# Mutating a minibinder against a Chloroflexota FHA domain-containing protein

The binder covered a patch of strands and loops on its target, an FHA domain-containing protein from Chloroflexota. This surface mixed aromatic and aliphatic side chains with charged ones and with glycines, which leave the backbone exposed.

Target sequence: MDAQQQAPIAKLVWLDPFSGKTLEHPIRDGDKLTIGRSASNDIQIAEGHISREHAIIACQDGAFKIDDVGSANGTFINGVQVYGEHGLDIGDEVHLFVSVLKLLSPKGNAATDAARKVSAVAGDRASLRITRGPQQGQIFALLKEEMYIGRSTPSSNWEVALQDPTVSRPHAFLVKEQDQWKLFDLGSINGTAVNNQPVTGGEARKLRDGDRIMFGGTMTVFHTGFPAQLATGQQVQNGQT

Starting binder: MIDYDRVESVKAFLLGPLRKEKLVMVQYKDSDDAEIYRVPKEEMEKVIEEIRSRGLPLEIYPKR

Predicted complex (target, then binder):
């Protein structure tokens, strides 16, 4: 036991998926804590869609960061998917796929540490926003020119991983060609539709801003960029990404 | 490389005439997830012919 242990400057808070109890883990300056499904992590969340080694949260000089270390199903800050290392503020929600951890002050709760507005911005990039289900509100930035969409599993590696048993593995393929996003259904069992019009297998469906896309039972909205609520983060500088 | 001895079924996606690479989606007998191979368009006929010559189930998209 370290008799010189400093006081926590934050905590992570989440619900245990099996007991429903709220769990907490203190964060001290200098900490580097692993998060994942495996018991070898500093913070274990035994939920099947979380990678065995999913992310690392760190605090240095009072600044918090989270680093997605190659997770299968993604890491989201305040609903927006991030890749690699990103900063966090008190009040932020970190989603390891659909499992939510809140970063709070040491004695804080939702009333004292209000979540900030979405700060990770899909700004000048196309995105898919989930509009129904357990991922409602999540935004997948289309950071690759070729993006696979599929049902999430413990081992899946889709760029857009959907928690929906009606979604196939893989289900659909998004590609940007000549500044135009096109959607292909990959022979999915339950189909793909754009604005309620089925996409037949192998058909290239040209996407426009605001198109509603259904993958099986999951509903989404496609944006070409600069959605009004996401325009604020354009000026993110620097060594990120 | 496709491991033809393990193949259960194949779907080939032509993805329109302009793409340089097409997709071949392979369901293996010993896996739950299909594997996706990127195939240069000039090699697609050869790959499809190999699948057919082995008598493997094949679907080509778009369908006629």
């Amino acid at each position: 036991m370290d008799a010189q242990q400093q006081a926590p400057i934050a905590k992570l808070v989440w619900l245990d998926p099996f007991s429903g109890k709220t769990l907490e883990h203190p964060i001290r300056d200098g900490d580097k804590l692993t998060i994942g499904r495996s018991a070898s992590n500093d913070i274990q969340i035994a939920e099947g869609h979380i990678s065995r080694e999913h992310a690392i949260i760190a605090c240095q000089d009072g600044a918090f960061k989270i680093d997605d270390v190659g997770s299968a199903n993604g890491t989201f800050i305040n609903g927006v998917q991030v890749y690699g290392e990103h900063g966090l503020d008190i009040g932020d929600e970190v989603h390891l796929f659909v499992s939510v951890l809140k970063l709070l002050s040491p004695k804080g709760n939702a009333a004292t540490d209000a979540a900030r507005k979405v700060s990770a911005v899909a700004g000048d990039r196309a995105s898919l926003r989930i509009t129904r289900g357990p991922q409602q509100g999540q935004i997948f930035a289309l950071l690759k020119e070729e993006m696979y969409i599929g049902r999430s599993t413990p081992s899946s590696n889709w760029e857009v991983a959907l928690q929906d048993p009606t979604v196939s593995r893989p289900h659909a393929f998004l590609v940007k060609e000549q500044d135009q996003w096109k959607l292909f259904d990959l022979g999915s069992i339950n189909g793909t539709a754009v604005n309620n019009q089925p996409v037949t297998g192998g058909e290239a469906r040209k996407l426009r801003d605001g198109d509603r896309i259904m993958f099986g039972g999951t509903m989404t909205v496609f944006h070409t960029g600069f959605p009004a609520q996401l325009a604020t983060g354009q000026q993110v500088q620097n060594g990120q990404t | 490389m496709i491991d033809y001895d393990r193949v259960e079924s194949v779907k080939a996606f032509l993805l329109g005439p302009l793409r340089k690479e097409k997709l071949v989606m392979v369901q293996y007998k010993d896996s739950d997830d299909a594997e996706i191979y990127r195939v240069p368009k000039e090699e697609m006929e050869k790959v499809i012919e190999e699948i057919r010559s082995r008598g493997l189930p094949l679907e080509i998209y778009p369908k006629r």

All structures and binding effects here, however plausible, were computed and not measured. Residues numbered up to 64 belong to the binder, and higher numbers to the target. Each candidate was made from, and compared with, the best design so far, called the baseline.

## D33W

The first candidate put tryptophan in place of D33, a loop residue that formed a salt bridge with the target's R169. For this variant, predicted binding deteriorated. No reliable pose emerged, and the starting design remained the baseline. Losing the charge pair may have cost more than an indole ring could repay.

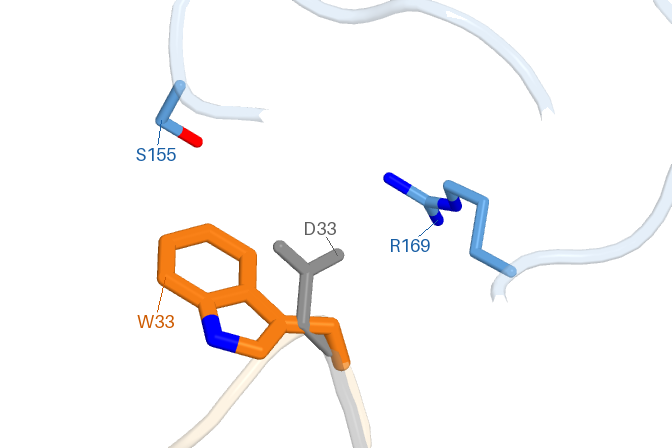
D33W near the target's S155 and R169, with the old side chain gray, the new one orange and target residues blue. Dashes in these pictures mark polar contacts in a single prediction; a bond that most other predictions lack is treated as absent in the text.

## R19T/L23E

The binder's loop residue R19 formed salt bridges with E146 and E177 and leaned on F173, while L23, in strand 2, packed against Y148 and F173. Together, R19T/L23E was predicted to weaken binding. The candidate could not be placed with confidence and was dropped. Threonine lacks arginine's reach and charge, and glutamate suits an aromatic patch poorly, so either could have been responsible.

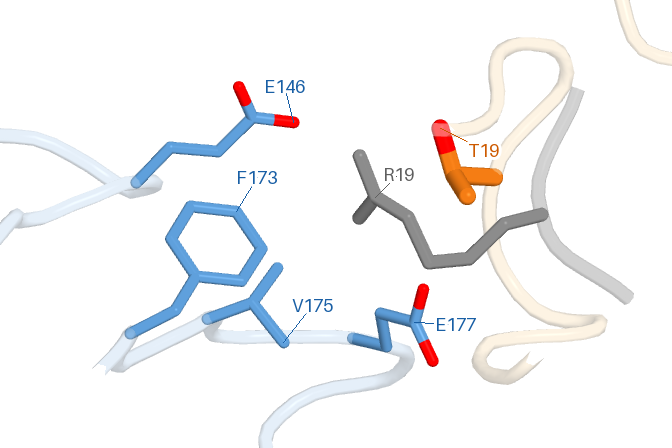
R19T with the target's E146, F173, V175 and E177.

## F13V

F13, in strand 1, rested against the target's L186. The predicted effect of F13V was stronger binding, and it became the baseline. The pose shifted, with valine touching Y148 as well as L186. The backbones of L18 and R19 gained hydrogen bonds to E146, while R19 gave up its salt bridges to E146 and E177. A smaller, strand-favoring side chain may have let the binder settle more snugly.

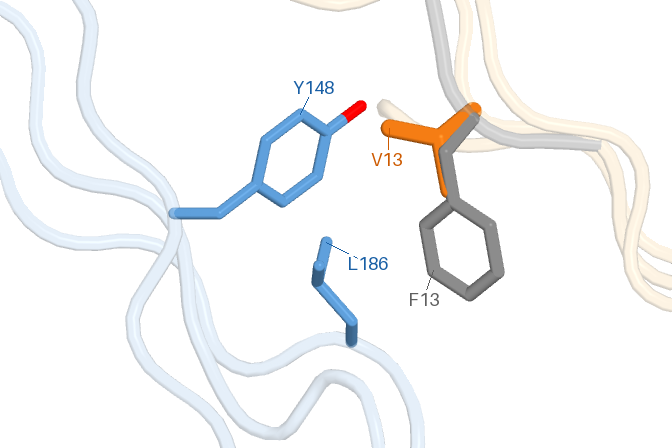
F13V with the target's Y148 and L186.

## D33W on the V13 baseline

In the shifted pose, D33 had no consistent partner on the target. My read on D33W here was a loss in predicted affinity, and it was not kept. Tryptophan packed against T153 and R169, so the contacts did not explain the loss.

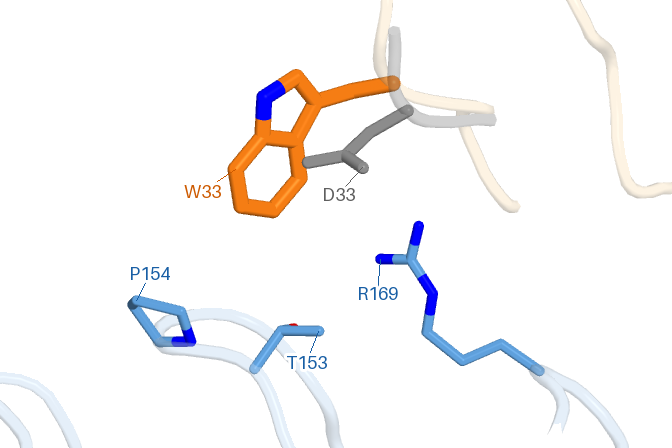
D33W with the target's T153, P154 and R169.

## G16V

The binder's G16 sat in a loop, just grazing E146 and F173. With G16V, the binder was expected to bind far less readily. No dependable pose was found, and glycine stayed. Glycine fits tight spaces and adopts backbone angles that valine strongly disfavors, and the loop may have needed either property.

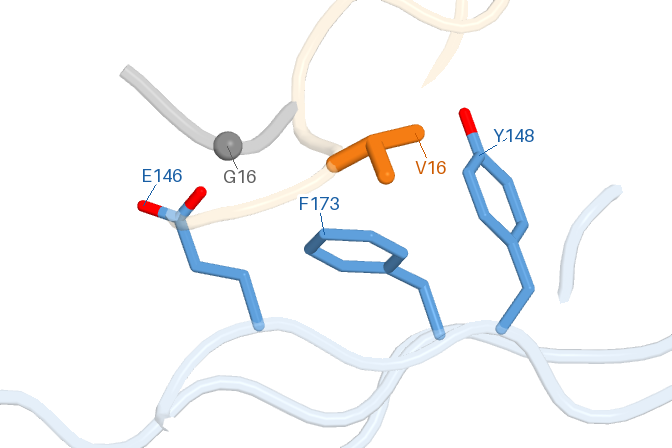
G16V with the target's E146, Y148 and F173.

## I36V

I36, in strand 3, lay against the target's W158 and R169. For the I36V variant, modelled binding persisted about unchanged, so the baseline kept isoleucine. Valine only brushed W158, R169 and P170, while the binder's L23 picked up contact with P170. The lost and gained packing may have roughly cancelled.

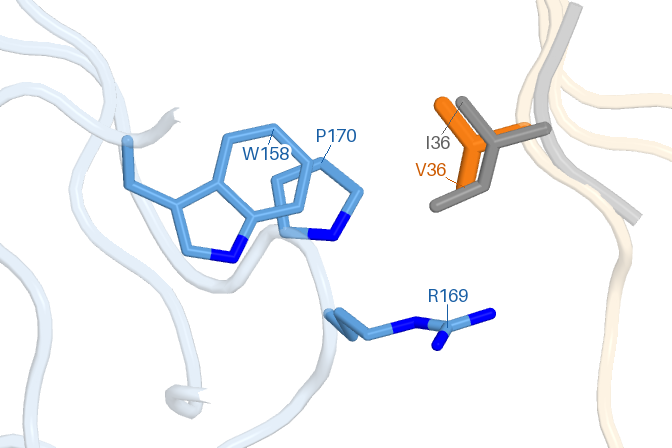
I36V with the target's W158, R169 and P170.

## L15I/R19E/A34V

All of these mutations fell in binder loops. L15 packed on F173 and F184, and A34 hydrogen-bonded to R169 through its backbone. R19 hydrogen-bonded with E146, lay against Y148 and F173, and paired with E159.

The combination was predicted to weaken binding greatly. It gave no trustworthy pose and was discarded. Glutamate among acidic target residues was one suspect, but branching next to the backbone at 15 or 34 could also have hurt.

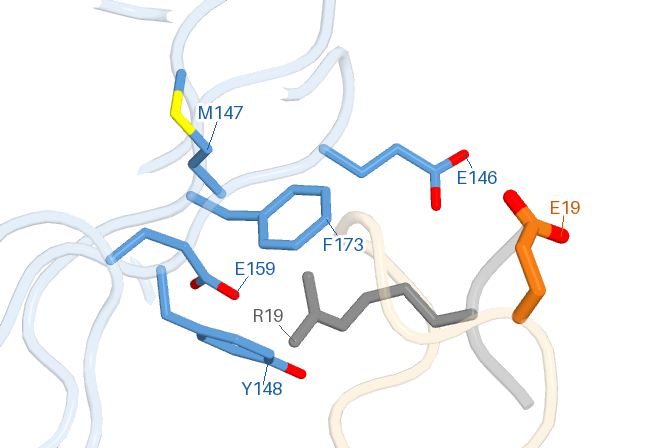
R19E with the target's E146, Y148, E159 and F173.

## K11P/Y61F

K11, in strand 1, donated a hydrogen bond to the backbone of the target's G187, and Y61, in strand 4, covered L186, G187 and G202. The expected effect of K11P/Y61F was weaker binding, so the baseline stood.

The binder adopted a different pose, with P11 scarcely reaching G202 and F61 over E146, F173 and V175. Proline cannot donate a hydrogen bond and tends to disrupt strands, though the missing tyrosine hydroxyl may also have mattered.

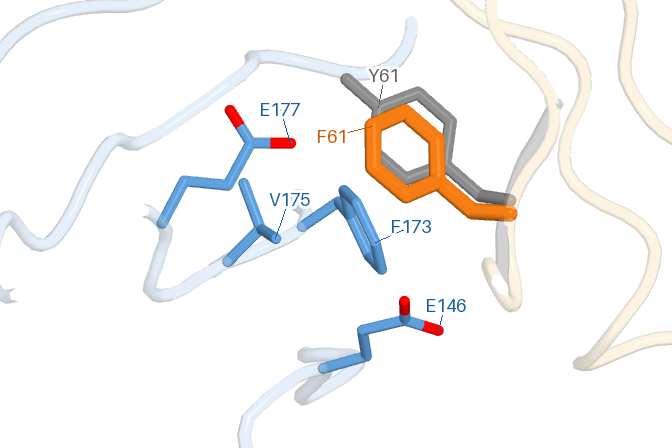
Y61F with the target's E146, F173, V175 and E177.

## M25I

M25, in strand 2, packed against the target's P170. I read M25I as a gain in predicted affinity, and it was carried forward. Isoleucine kept the P170 contact, and K11 gained a hydrogen bond to the L186 backbone, although R19 came near the like-charged K144. Being less flexible than methionine and well suited to strands, isoleucine may have offered the proline ring a steadier surface.

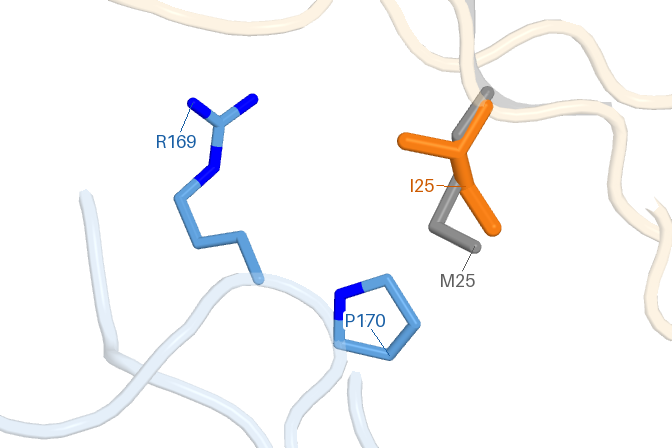
M25I with the target's R169 and P170.

## D5E/A34G

Of these binder loop residues, D5 made no lasting target contact and A34 now only skimmed R169. With D5E/A34G, the binder was expected to bind more readily, and both mutations joined the baseline.

E5 stayed clear of the target, while the G34 backbone hydrogen-bonded to R169. D33 formed salt bridges with R151 and R169, and R19 was no longer close to K144. Glycine plausibly let its loop fit better, but neither mutation was tested alone.

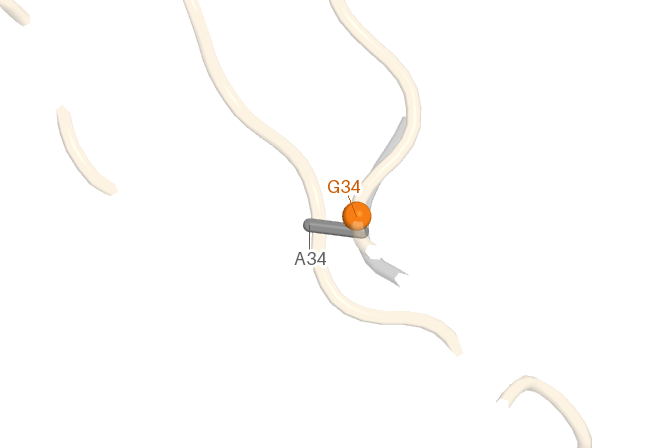
A34G, with no target residue close enough to be drawn.

## K22G/D30G/D33W

Neither K22, in strand 2, nor the loop residue D30 had a regular target partner, whereas D33 paired with R151 and R169. For the K22G/D30G/D33W variant, predicted binding improved, making it the new baseline.

The pose shifted, and W33 packed against the target's W158 while the new glycines made no steady contact. R19 regained its salt bridges to E146 and E177 and reached F184. The hydrogen bonds from K11 to L186 and from L18 to E146 disappeared, as did V13's contact with Y148.

D33W alone had fared worse on earlier baselines, so its value seemed to depend on context. Glycines at 30 and 34 may have helped the ring reach W158, but no single mutation could be credited.

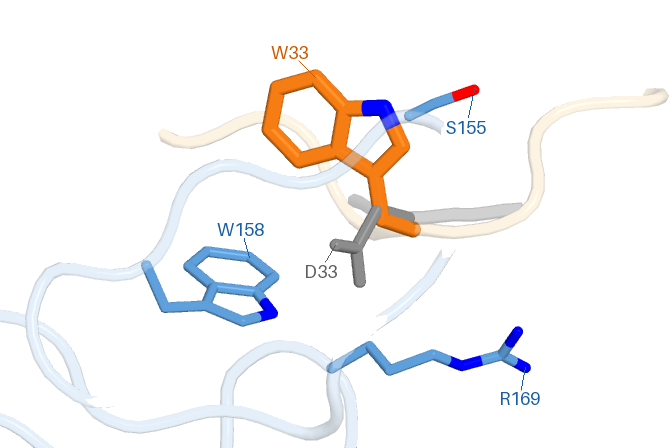
D33W with the target's S155, W158 and R169.

## G34R

The binder's G34 shared a backbone-to-backbone hydrogen bond with R169. G34R was predicted to weaken binding severely. No convincing pose remained, and it was rejected. Alanine had been tolerated here, so arginine's bulk, or its positive charge beside R169, seemed the likelier problem.

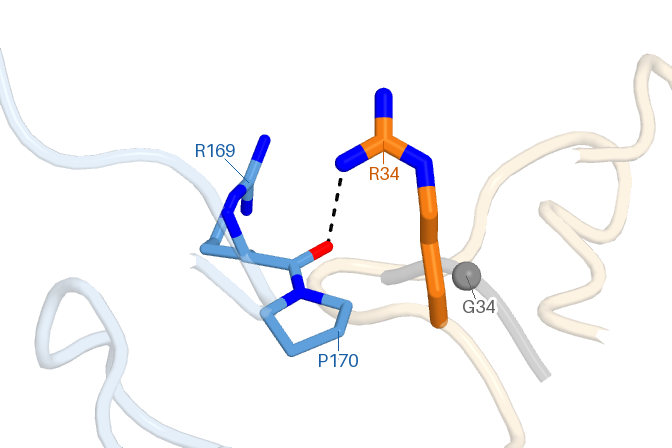
G34R with the target's R169 and P170.

## L23T/D32N/Y61L

By now L23 packed on the target's L186, the loop residue D32 hydrogen-bonded to T153 and R169, and Y61 lay over G187 and G201. The predicted effect of L23T/D32N/Y61L was much weaker binding, and none of it was retained.

In a shifted pose, T23 hydrogen-bonded to Y148, N32 bonded to R169 but not T153, and L61 hardly reached L186 and G202. The K11–G187, V13–L186 and L15–F184 contacts were lost, as V13 moved to F173 and L15 to E146 and V175. The new contacts apparently could not replace the old arrangement, though the mutations' separate shares were unknown.

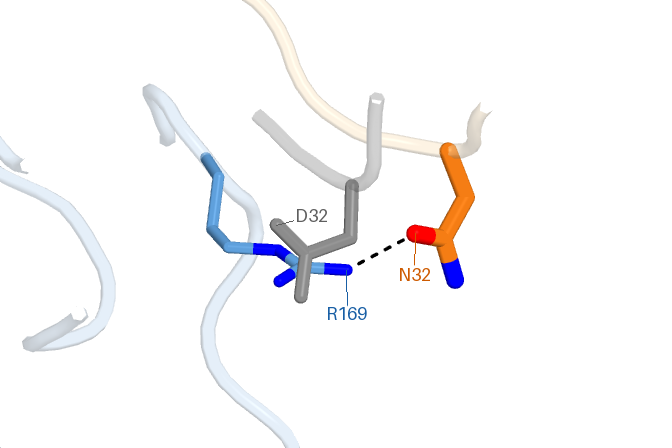
D32N with the target's R169.

## E5D/E21L/W33D

The binder's E5 and E21, the latter in strand 2, had no stable target contacts, while W33 rested on W158. My read on E5D/E21L/W33D was a loss in computed affinity, leaving the baseline in place.

D5 and L21 remained unengaged, and D33 touched W158 and R169 without forming a salt bridge. K11 gained packing on G187, but D32 lost its hydrogen bond to T153. Aspartate may have been a poorer partner for W158, although the other mutations clouded that inference.

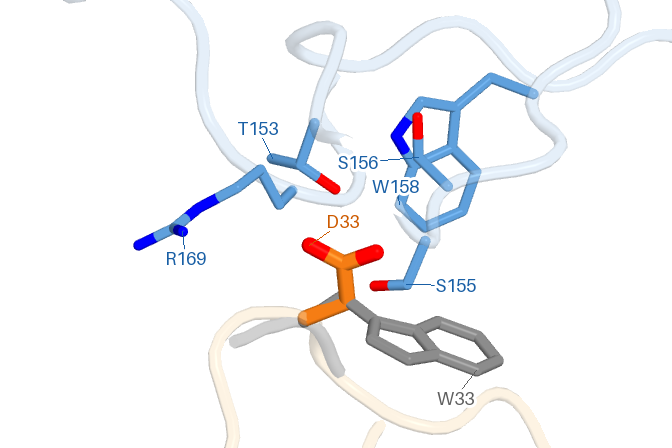
W33D with the target's T153, S155, W158 and R169.

## L18G

The binder's loop residue L18 had no persistent contact with the target. With L18G, the binder was expected to bind much less readily. No credible pose appeared, and leucine stayed. Target contacts could not account for this, but leucine may have helped shape the loop carrying L15 and R19.

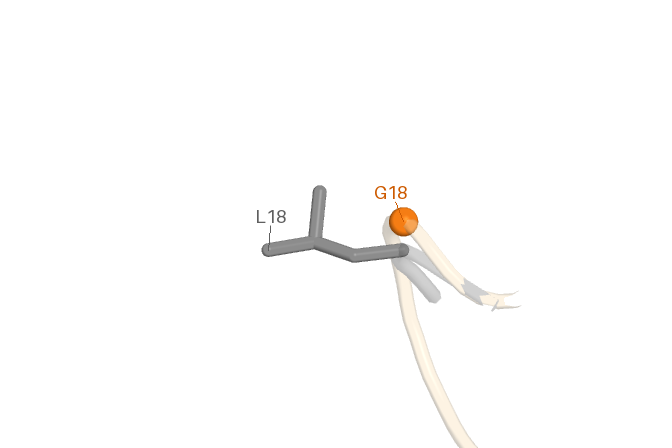
L18G, with no target residue near enough to be shown.

## L15I

The binder's L15 sat against the aromatic rings of F173 and F184. For the L15I variant, modelled binding deteriorated sharply. It yielded no reliable pose and was set aside. Isoleucine matches leucine in size but branches closer to the backbone, so shape seemed to matter. This mutation might also have sufficed to sink L15I/R19E/A34V.

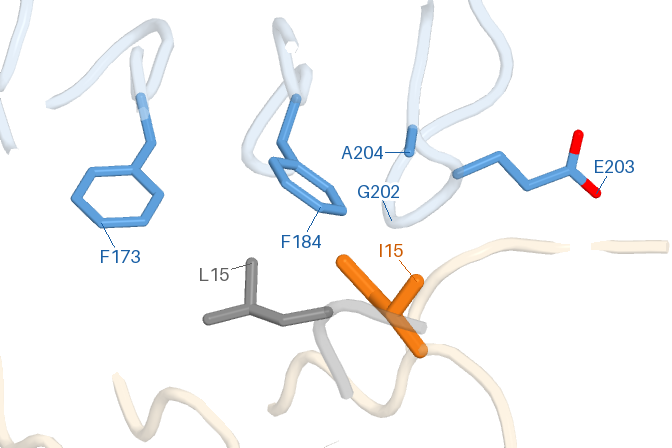
L15I with the target's F173, F184, G202 and E203.

## P62S

P62, in a loop near the binder's C-terminus, packed against the target's G202 and E203. P62S was predicted to weaken binding substantially. The candidate could not be positioned with confidence, and proline was kept. Serine lacks the ring that probably both supplied packing and stiffened the backbone beside Y61.

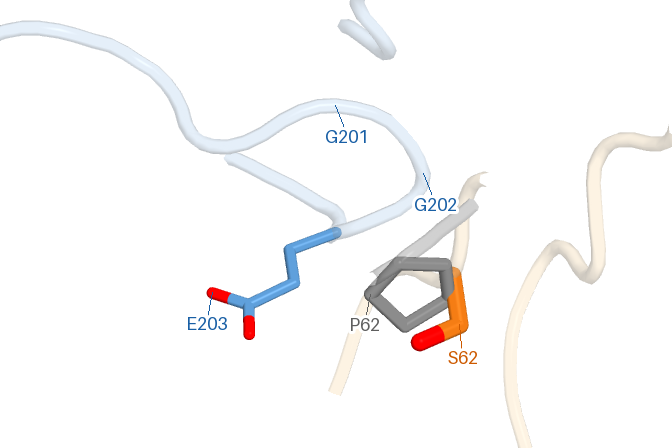
P62S with the target's G201, G202 and E203.

## What this target wants from a binder

The best design was the K22G/D30G/D33W candidate, carrying D5E/F13V/K22G/M25I/D30G/D33W/A34G relative to the start. It was predicted to bind far better than the starting design, with a confidently modelled interface.

Final binder: MIDYERVESVKAVLLGPLRKEGLVIVQYKGSDWGEIYRVPKEEMEKVIEEIRSRGLPLEIYPKR

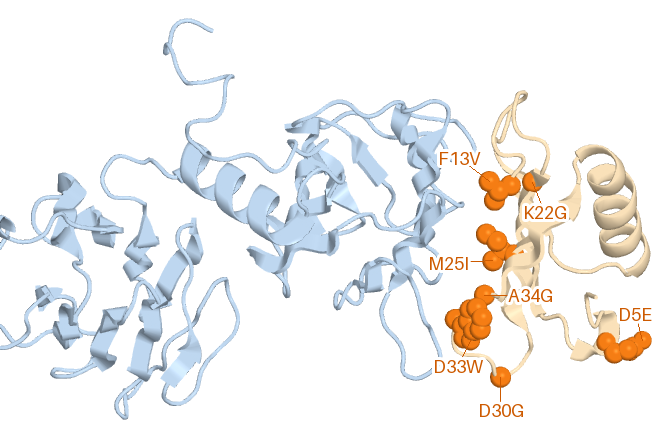
The final complex, with the target pale blue, the binder pale orange and side chains that differ from the start as orange spheres.

The predictions favored aliphatic binder side chains of particular shapes: L15 on the target's F173 and F184, V13 and L23 on L186, I25 on P170 and L186, and isoleucine or valine at 36 near P170. Y61 and P62 laid their rings against the target's glycine-bearing loops.

Polar contacts surrounded this packing. Positive R19 met the target's E146 and E177, the unmutated R38 also paired with E146, and K11 reached the G187 backbone. In the binder's loop facing R169, the predictions favored D32 for hydrogen bonding and a small residue at 34. Tryptophan at 33, against W158, was favored only alongside other mutations.

The predictions argued against branching next to the backbone at 15, valine at 16, glycine at 18, arginine at 34 and serine at 62. Polar residues at 23, loss of arginine at 19, proline at 11 and replacements for Y61 also looked unfavorable, though these were seen only in combinations.